# Designing a minibinder against HycA

The target is the bacterial formate hydrogenlyase regulatory protein HycA: MAVPLRIPIAHEPDYRNDTIGRYAAGYFYAAVHGARRDVDDLDESFAWYAYVHRFDHDGRHEASTIRRIGVGRYLTDPQAVDRILATLMDELDAPRFDDIAVQPFRLTDDGALFGLVDESDADRGDWAELYPDRLGFTQPWDGSYST

The starting design is a 71-residue minibinder: GLDYFYRAREKLKEKAKEGDEIAEEKLEKLEKQIEKLEELAKDPKNEEEYKEALRAAWFAVKYMPPDINIR

Predicted complex (target, then binder):
Amino acid sequence: MAVPLRIPIAHEPDYRNDTIGRYAAGYFYAAVHGARRDVDDLDESFAWYAYVHRFDHDGRHEASTIRRIGVGRYLTDPQAVDRILATLMDELDAPRFDDIAVQPFRLTDDGALFGLVDESDADRGDWAELYPDRLGFTQPWDGSYST
Amino acid sequence: GLDYFYRAREKLKEKAKEGDEIAEEKLEKLEKQIEKLEELAKDPKNEEEYKEALRAAWFAVKYMPPDINIR
Repeated sequence: MAVPLRIPIAHEPDYRNDTIGRYAAGYFYAAVHGARRDVDDLDESFAWYAYVHRFDHDGRHEASTIRRIGVGRYLTDPQAVDRILATLMDELDAPRFDDIAVQPFRLTDDGALFGLVDESDADRGDWAELYPDRLGFTQPWDGSYST
Repeated sequence: GLDYFYRAREKLKEKAKEGDEIAEEKLEKLEKQIEKLEELAKDPKNEEEYKEALRAAWFAVKYMPPDINIR
């Protein structure tokens, strides 16, 4: 009934969880997403990031590579974004897209929150949220999510 | 569910009323995909077409401002 030690995330080709899977050293989660930043300048309170989270074979977070793509409302060049993400993923040894199961983790970078965070409370129940993606995972822990 | 896309549609309508031409273009694409998704959802035989429409709807909105992604 509690948030499981390893939270399943389903692979979704060409959708939100497109670039996730296994590699020689464990699991990876790669994505591009915008995030709210905790900064004084409101004009810079939103930014876009490409990132790769790496996990060991037990699903423990080991490292993240996070690159800010830009500050602002829109990304206008999707091909450039895809190339940046591909460059970050080049460091993964023998990657294969697949479902994953990983443990919660939390980090702050560039004023933005990244991670898979236990956000359980009395109202929603057992809940884990992926940031900055804002995917909510809950029972039945089958890799699907709420948005 | 389609709740995310309904929220995205409402935010795009707001931005389009403010004169944002990028939002207006994205709104047009998203509304077509929402209409298609609602129709395709009526018959389980449409599963592959439904998934394609989901991807098209997602592509229309995935690089939108972060405030549309806030619950």

The binder has three helices and a C-terminal tail. Its first and third helices meet target Y15, R16 and T147, while the start of its second helix lies near target R73 and Y74. The tail crosses a hydrophobic surface that includes target F46, W48, L75, P78 and V81, and ends beside target E129 and R134.

All structures and binding outcomes here come from computation, and none has been measured. Each candidate is made from, and compared with, the baseline, meaning the best design so far. Residues belong to the binder unless marked as the target's.

## The tail and the helices beside it

The first candidate carries P65W and P66W in the tail. P65 rests against target R73 and Y74, and P66 against target G34, A35 and F46. After these mutations, the binder is predicted to lose affinity relative to the starting design, which remains the baseline. No reliable bound arrangement emerges. The prolines may hold the tail in shape, or tryptophan may be too bulky here.

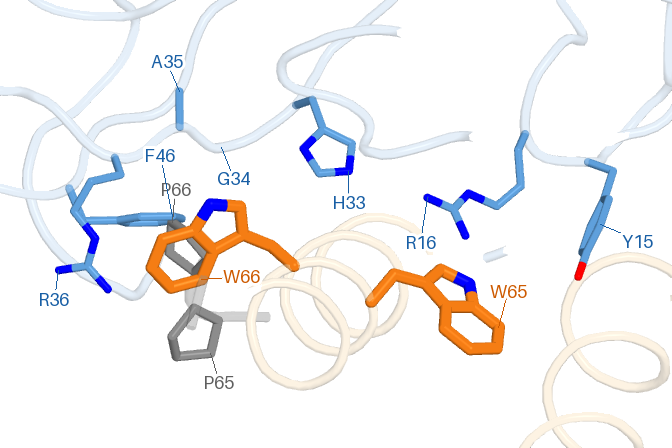
P65W and P66W, with old side chains in gray, new ones in orange and target residues, including G34, A35 and F46, in blue. Throughout, dashed lines are the polar contacts of just the one model drawn; the text follows the consensus of the predictions, so the two can differ.

L54Q and Y63S change a helix 3 leucine that grazes target Y15 and a tail tyrosine seated against target W48, L75, P78 and V81. Binding is expected to decrease, and the binder cannot be placed with confidence. Serine probably leaves the hydrophobic patch uncovered, although L54Q may also contribute.

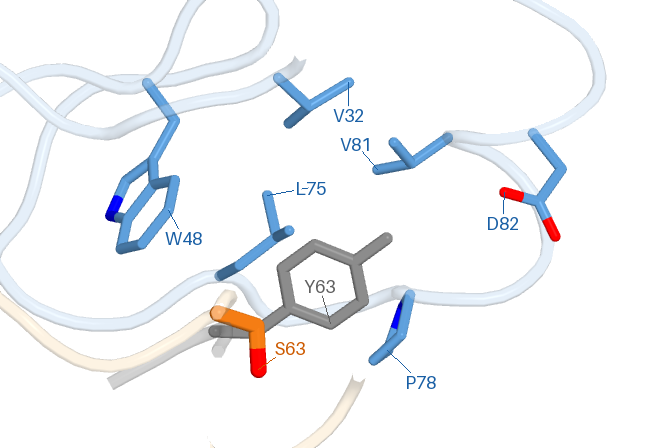
Y63S beside target W48, L75, P78 and V81.

The next candidate combines K26M, L37M and L54R. In helix 2, K26 lies against target Y74 and L37 has no lasting target contact, while L54 only brushes target Y15. The modelled complex is tighter, and all three mutations enter the baseline. M26 keeps the contact with target Y74, and R54 settles against target Y15. Target R73 now touches D67 in place of K15. Methionine and arginine both suit aromatic neighbours, which could explain the gain, but no mutation can be credited alone.

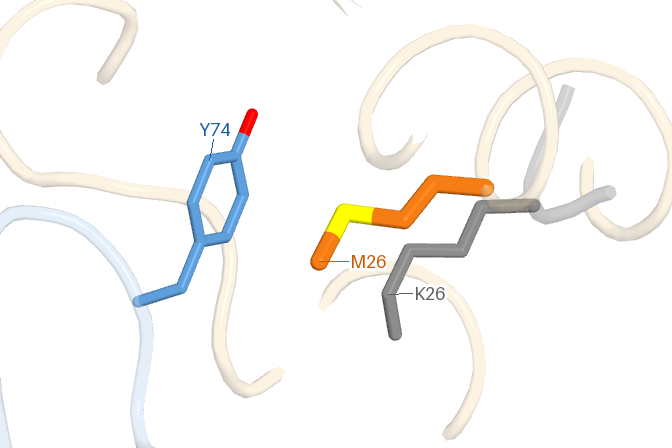
K26M beside target Y74.

A23S and W58Y alter an alanine at the edge of target Y74 and a helix 3 tryptophan that lies against target Y15 and R16, hydrogen bonding to the former's backbone. The binder shows a large predicted loss in affinity, with no dependable placement. Tyrosine may be unable to reproduce the broad surface and geometry of the indole ring, though the serine's share is unknown.

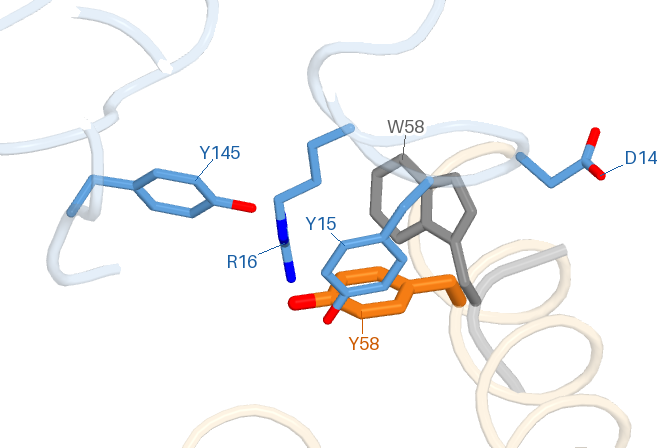
W58Y overlaid on the earlier design's pose, near target D14, Y15 and R16.

Y4Q and W58E replace that same tryptophan along with Y4 of helix 1, which contacts target R16 and T147. Binding is expected to fall sharply, and the bound geometry is uncertain. A likely cause is the removal of aromatic surface around target R16, which a potentially complementary negative charge does not appear to make up for.

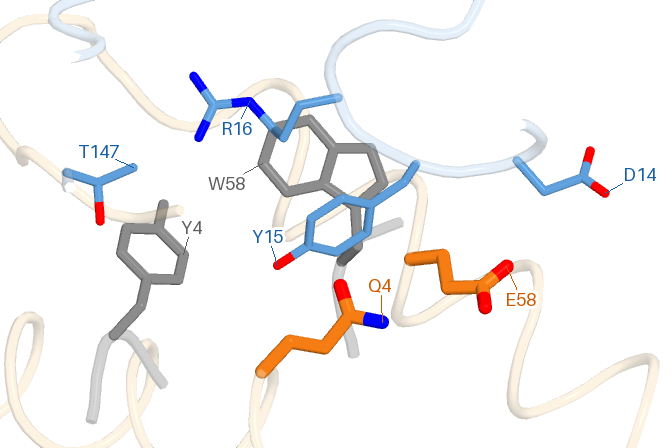
Y4Q and W58E with target D14, Y15, R16 and T147.

## The C-terminus and the target's R73–Y74 loop

Y63L comes paired with R71L. Y63 covers the patch around target W48. R71, the binder's terminal residue, forms a salt bridge with target E129 and hydrogen bonds to the backbone of target R134, S146 and T147, despite the nearby positive charge of target R134. With both leucines introduced, the computed complex is much weaker and has no well-defined arrangement. A leucine side chain cannot make arginine's polar interactions, and it may also cover the patch less fully than a ring.

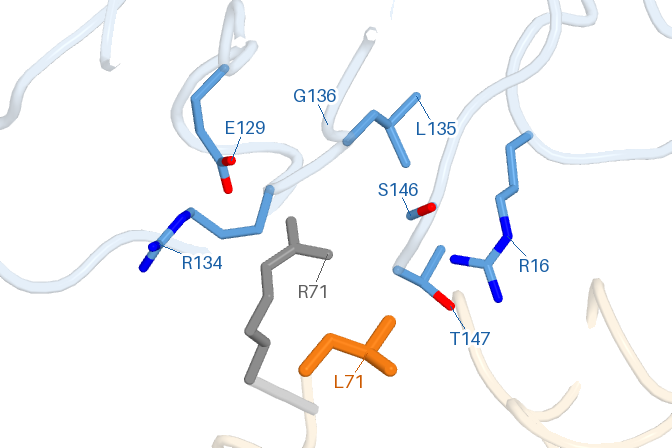
R71L overlaid on the earlier design's pose, among target E129, R134, S146 and T147.

M26Q, Y63Q and R71V change the same two tail positions, plus the methionine that leans on target Y74. The prediction is a large loss in affinity, without a trustworthy structure. Plausibly the glutamines suit their hydrophobic surroundings poorly, while valine leaves target E129 without its partner.

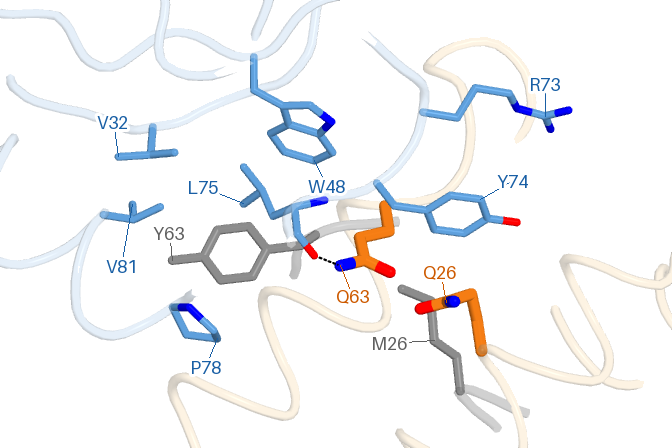
M26Q and Y63Q with target W48, Y74, L75, P78 and V81.

I22Y and D67Y place tyrosines in helix 2 and the tail. I22 contacts target Y74, while D67 touches target F46 and forms a salt bridge with target R73. Binding is expected to decrease greatly, and the new contacts cannot be read reliably. Crowding around the target loop and loss of the charge pair are both possible reasons.

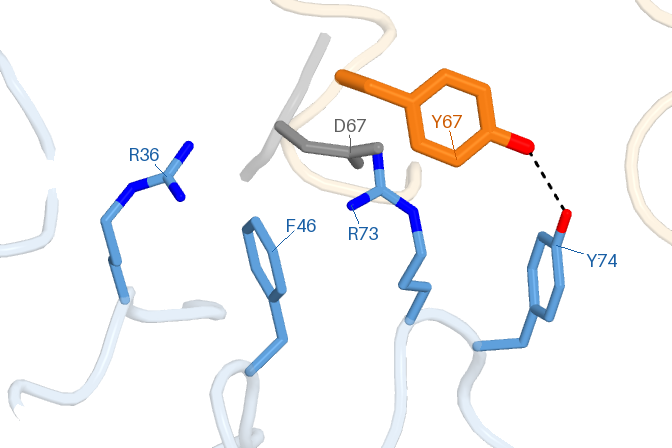
D67Y near target R36, F46, R73 and Y74.

D20W and R71F put aromatic rings at two charged positions. D20, in the loop after helix 1, pairs with target R73 and hydrogen bonds to target Y74, and R71 pairs with target E129. The modelled complex is far weaker, with no convincing placement of the binder. Losing the polar network of R71 is a reasonable explanation, but the bulk of W20 could matter too.

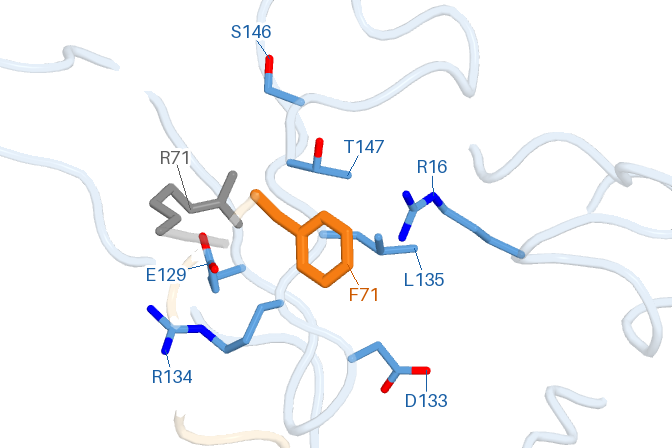
R71F overlaid on the earlier design's pose, near target E129, R134 and T147.

## The rim of the site and the end of the tail

A23I and K62R change residues that only skim target Y74 and W48, respectively. The binder is predicted to gain affinity, and both mutations are carried forward. I23 now sits against target Y74, whereas R62 stays marginal to the site. P66 gains contact with target R73, and D20 stops packing against target Y74. The longer hydrophobic reach of isoleucine may help, although its effect is not isolated.

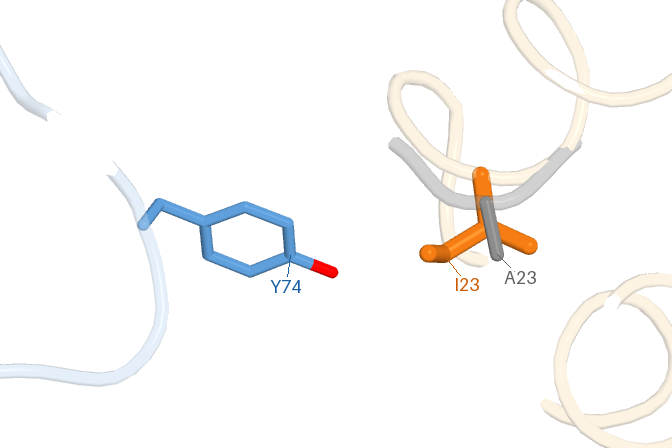
A23I beside target Y74.

R55K, on its own, exchanges a helix 3 arginine that lies against target D14. Binding is expected to stay about level, so the baseline keeps R55. The lysine retains the contact and adds a salt bridge to target D14. Elsewhere, Y4 hydrogen bonds to target R16 and Y63 reaches target V32. Either positive side chain seems to serve here, and extra contacts do not necessarily improve the prediction.

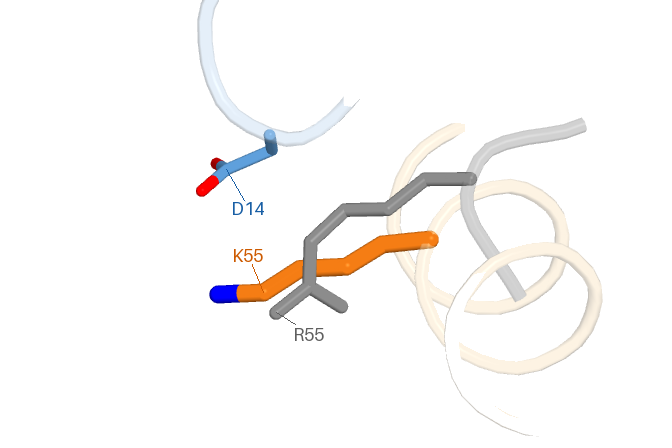
R55K beside target D14.

Y4H, R62V and R71E arrive together. Y4 touches target R16 and T147, R62 is at the fringe of target W48, and R71 bridges to target E129. The complex is predicted to be much weaker, and its geometry is unresolved. Glutamate at position 71 would face a like charge in target E129, so repulsion may add to any packing lost through the other mutations.

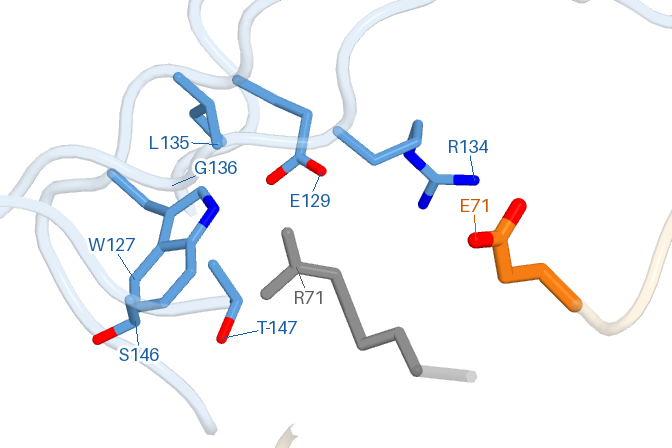
R71E overlaid on the earlier design's pose, with target W127, E129, R134 and T147.

N69D alters a tail residue that has no persistent contact with the target. After this single mutation, the binder shows a computed gain in affinity and becomes the baseline. D69 makes no stable contact either, and I23 loses its packing against target Y74. The contacts do not explain the improvement.

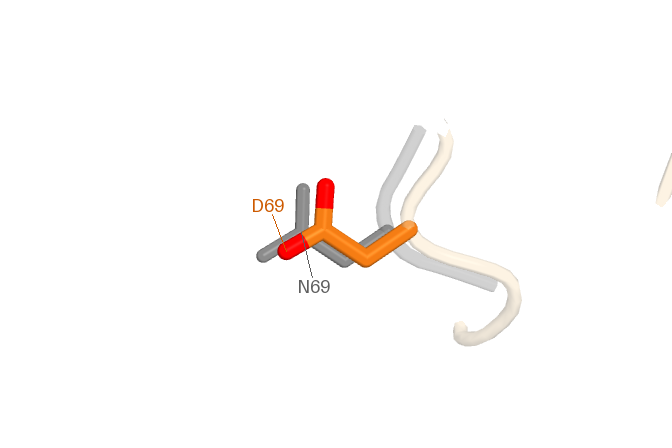
N69D, with no target residue close enough to be drawn.

## The aromatic patches and their charged neighbours

F5L, Y63F and D67E are all fairly conservative. F5 lightly touches target Y15, Y63 covers the patch around target W48, and D67 contacts target F46 and pairs with target R73. Binding is expected to decrease, and the baseline stands. F63 and E67 nevertheless keep those contacts, and L5 rests against target Y15. New hydrogen bonds join the G1 backbone to target Y15 and D3 to the backbone of target T147, and D20 regains a salt bridge with target R73. R71, however, loses its hydrogen bond to the backbone of target S146. A shift in the tail might be responsible, but the contacts offer no clear explanation.

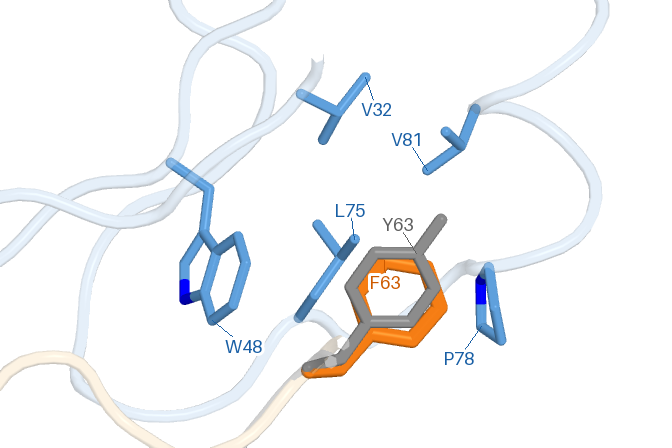
Y63F with target V32, W48, L75, P78 and V81.

K15R and R71Y change a helix 1 lysine near the like charge of target R73, and the arginine that engages target E129 and the nearby backbone. When they are introduced, the modelled complex is weaker. R15 remains close to target R73. Y71 lies against target R134 and T147 but makes neither the salt bridge nor the hydrogen bonds. This suggests that packing is a poor substitute for those polar interactions, though K15R may play a part.

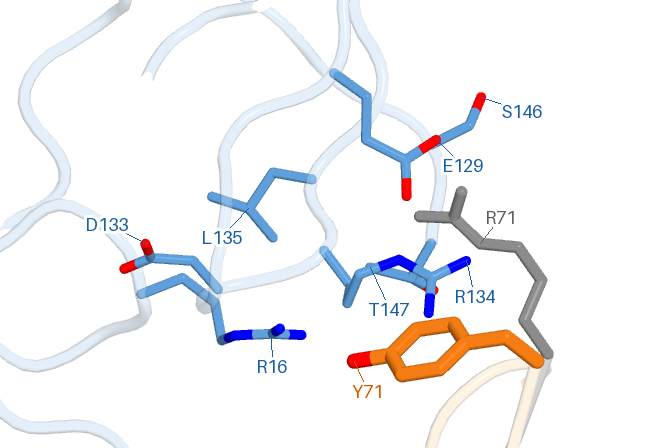
R71Y among target E129, R134, S146 and T147.

D20P and F59N replace the loop aspartate that hydrogen bonds to target Y74 and a helix 3 phenylalanine that just reaches target D14. The binder is predicted to gain affinity, and both mutations join the baseline. P20 only grazes target Y74, and N59 has no lasting target contact. Nearby, I23 returns to target Y74, while R55 gives up a salt bridge with target D14 for one with target D18 and a hydrogen bond to the backbone of target Y15. The benefit may therefore be indirect, with proline stiffening the loop or the smaller asparagine letting R55 move.

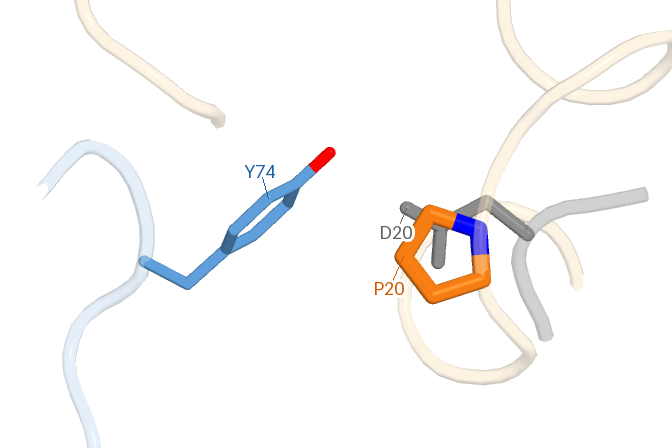
D20P beside target Y74.

E24K reverses the charge of a helix 2 residue that makes no sustained contact with the target. Binding is expected to decrease, so E24 stays. K24 does not engage the target either, leaving the result unexplained by contacts. Together with N69D, it could reflect a longer-range benefit of negative charge at these positions.

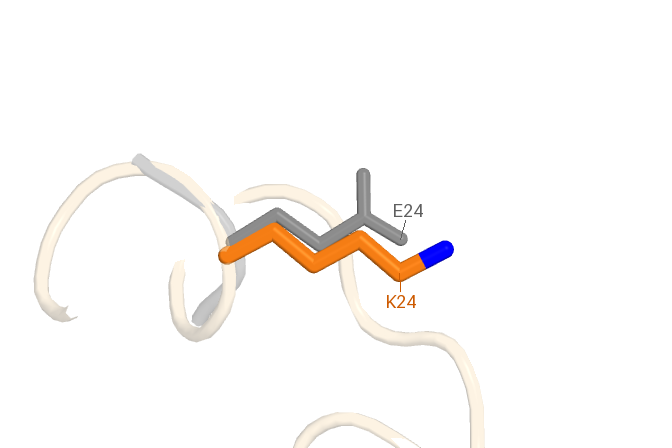
E24K, with no target residue near enough to be shown.

## The whole interface

The best design carries D20P, A23I, K26M, L37M, L54R, F59N, K62R and N69D. It is predicted to bind far better than the starting design, and its interface is modelled with confidence.

Its sequence is: GLDYFYRAREKLKEKAKEGPEIIEEMLEKLEKQIEKMEELAKDPKNEEEYKEARRAAWNAVRYMPPDIDIR

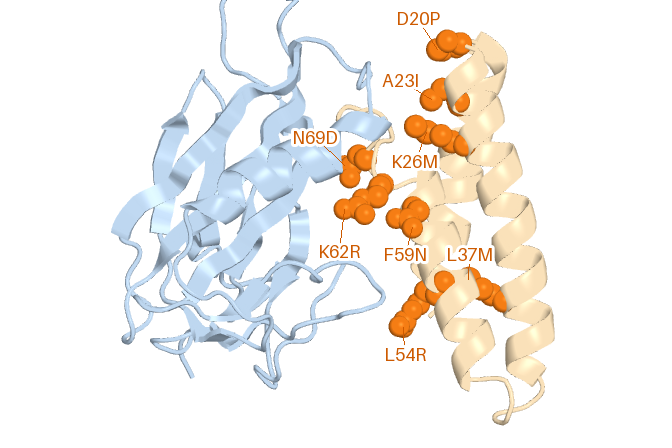
The final complex, with the target in pale blue, the binder in pale orange and side chains that differ from the start as orange spheres.

The predictions favor a tail that keeps its original contact residues: tyrosine at 63 on the patch around target W48, prolines at 65 and 66, aspartate at 67 beside target R73, and arginine at 71 to reach target E129 and the nearby backbone. On the helices, they favor the aromatic Y4 and W58 around target Y15 and R16. Every candidate that replaces one of these residues fares worse, though always with another mutation present, so their individual importance is inferred.

Around this core, the predictions favor nonaromatic hydrophobic side chains at 22, 23 and 26, near target Y74, along with arginine at 54 against target Y15 and a positive residue at 55 near target D14 and D18. Proline at 20 with asparagine at 59 is also favored, as are acidic residues at 24 and 69. The changes to avoid are bulky rings in place of the tail prolines or D67, smaller or more polar replacements for Y4, W58 and Y63, and a neutral or acidic residue at 71. The predicted gains come from adjusting the rim and nearby noncontacting positions while leaving the core intact.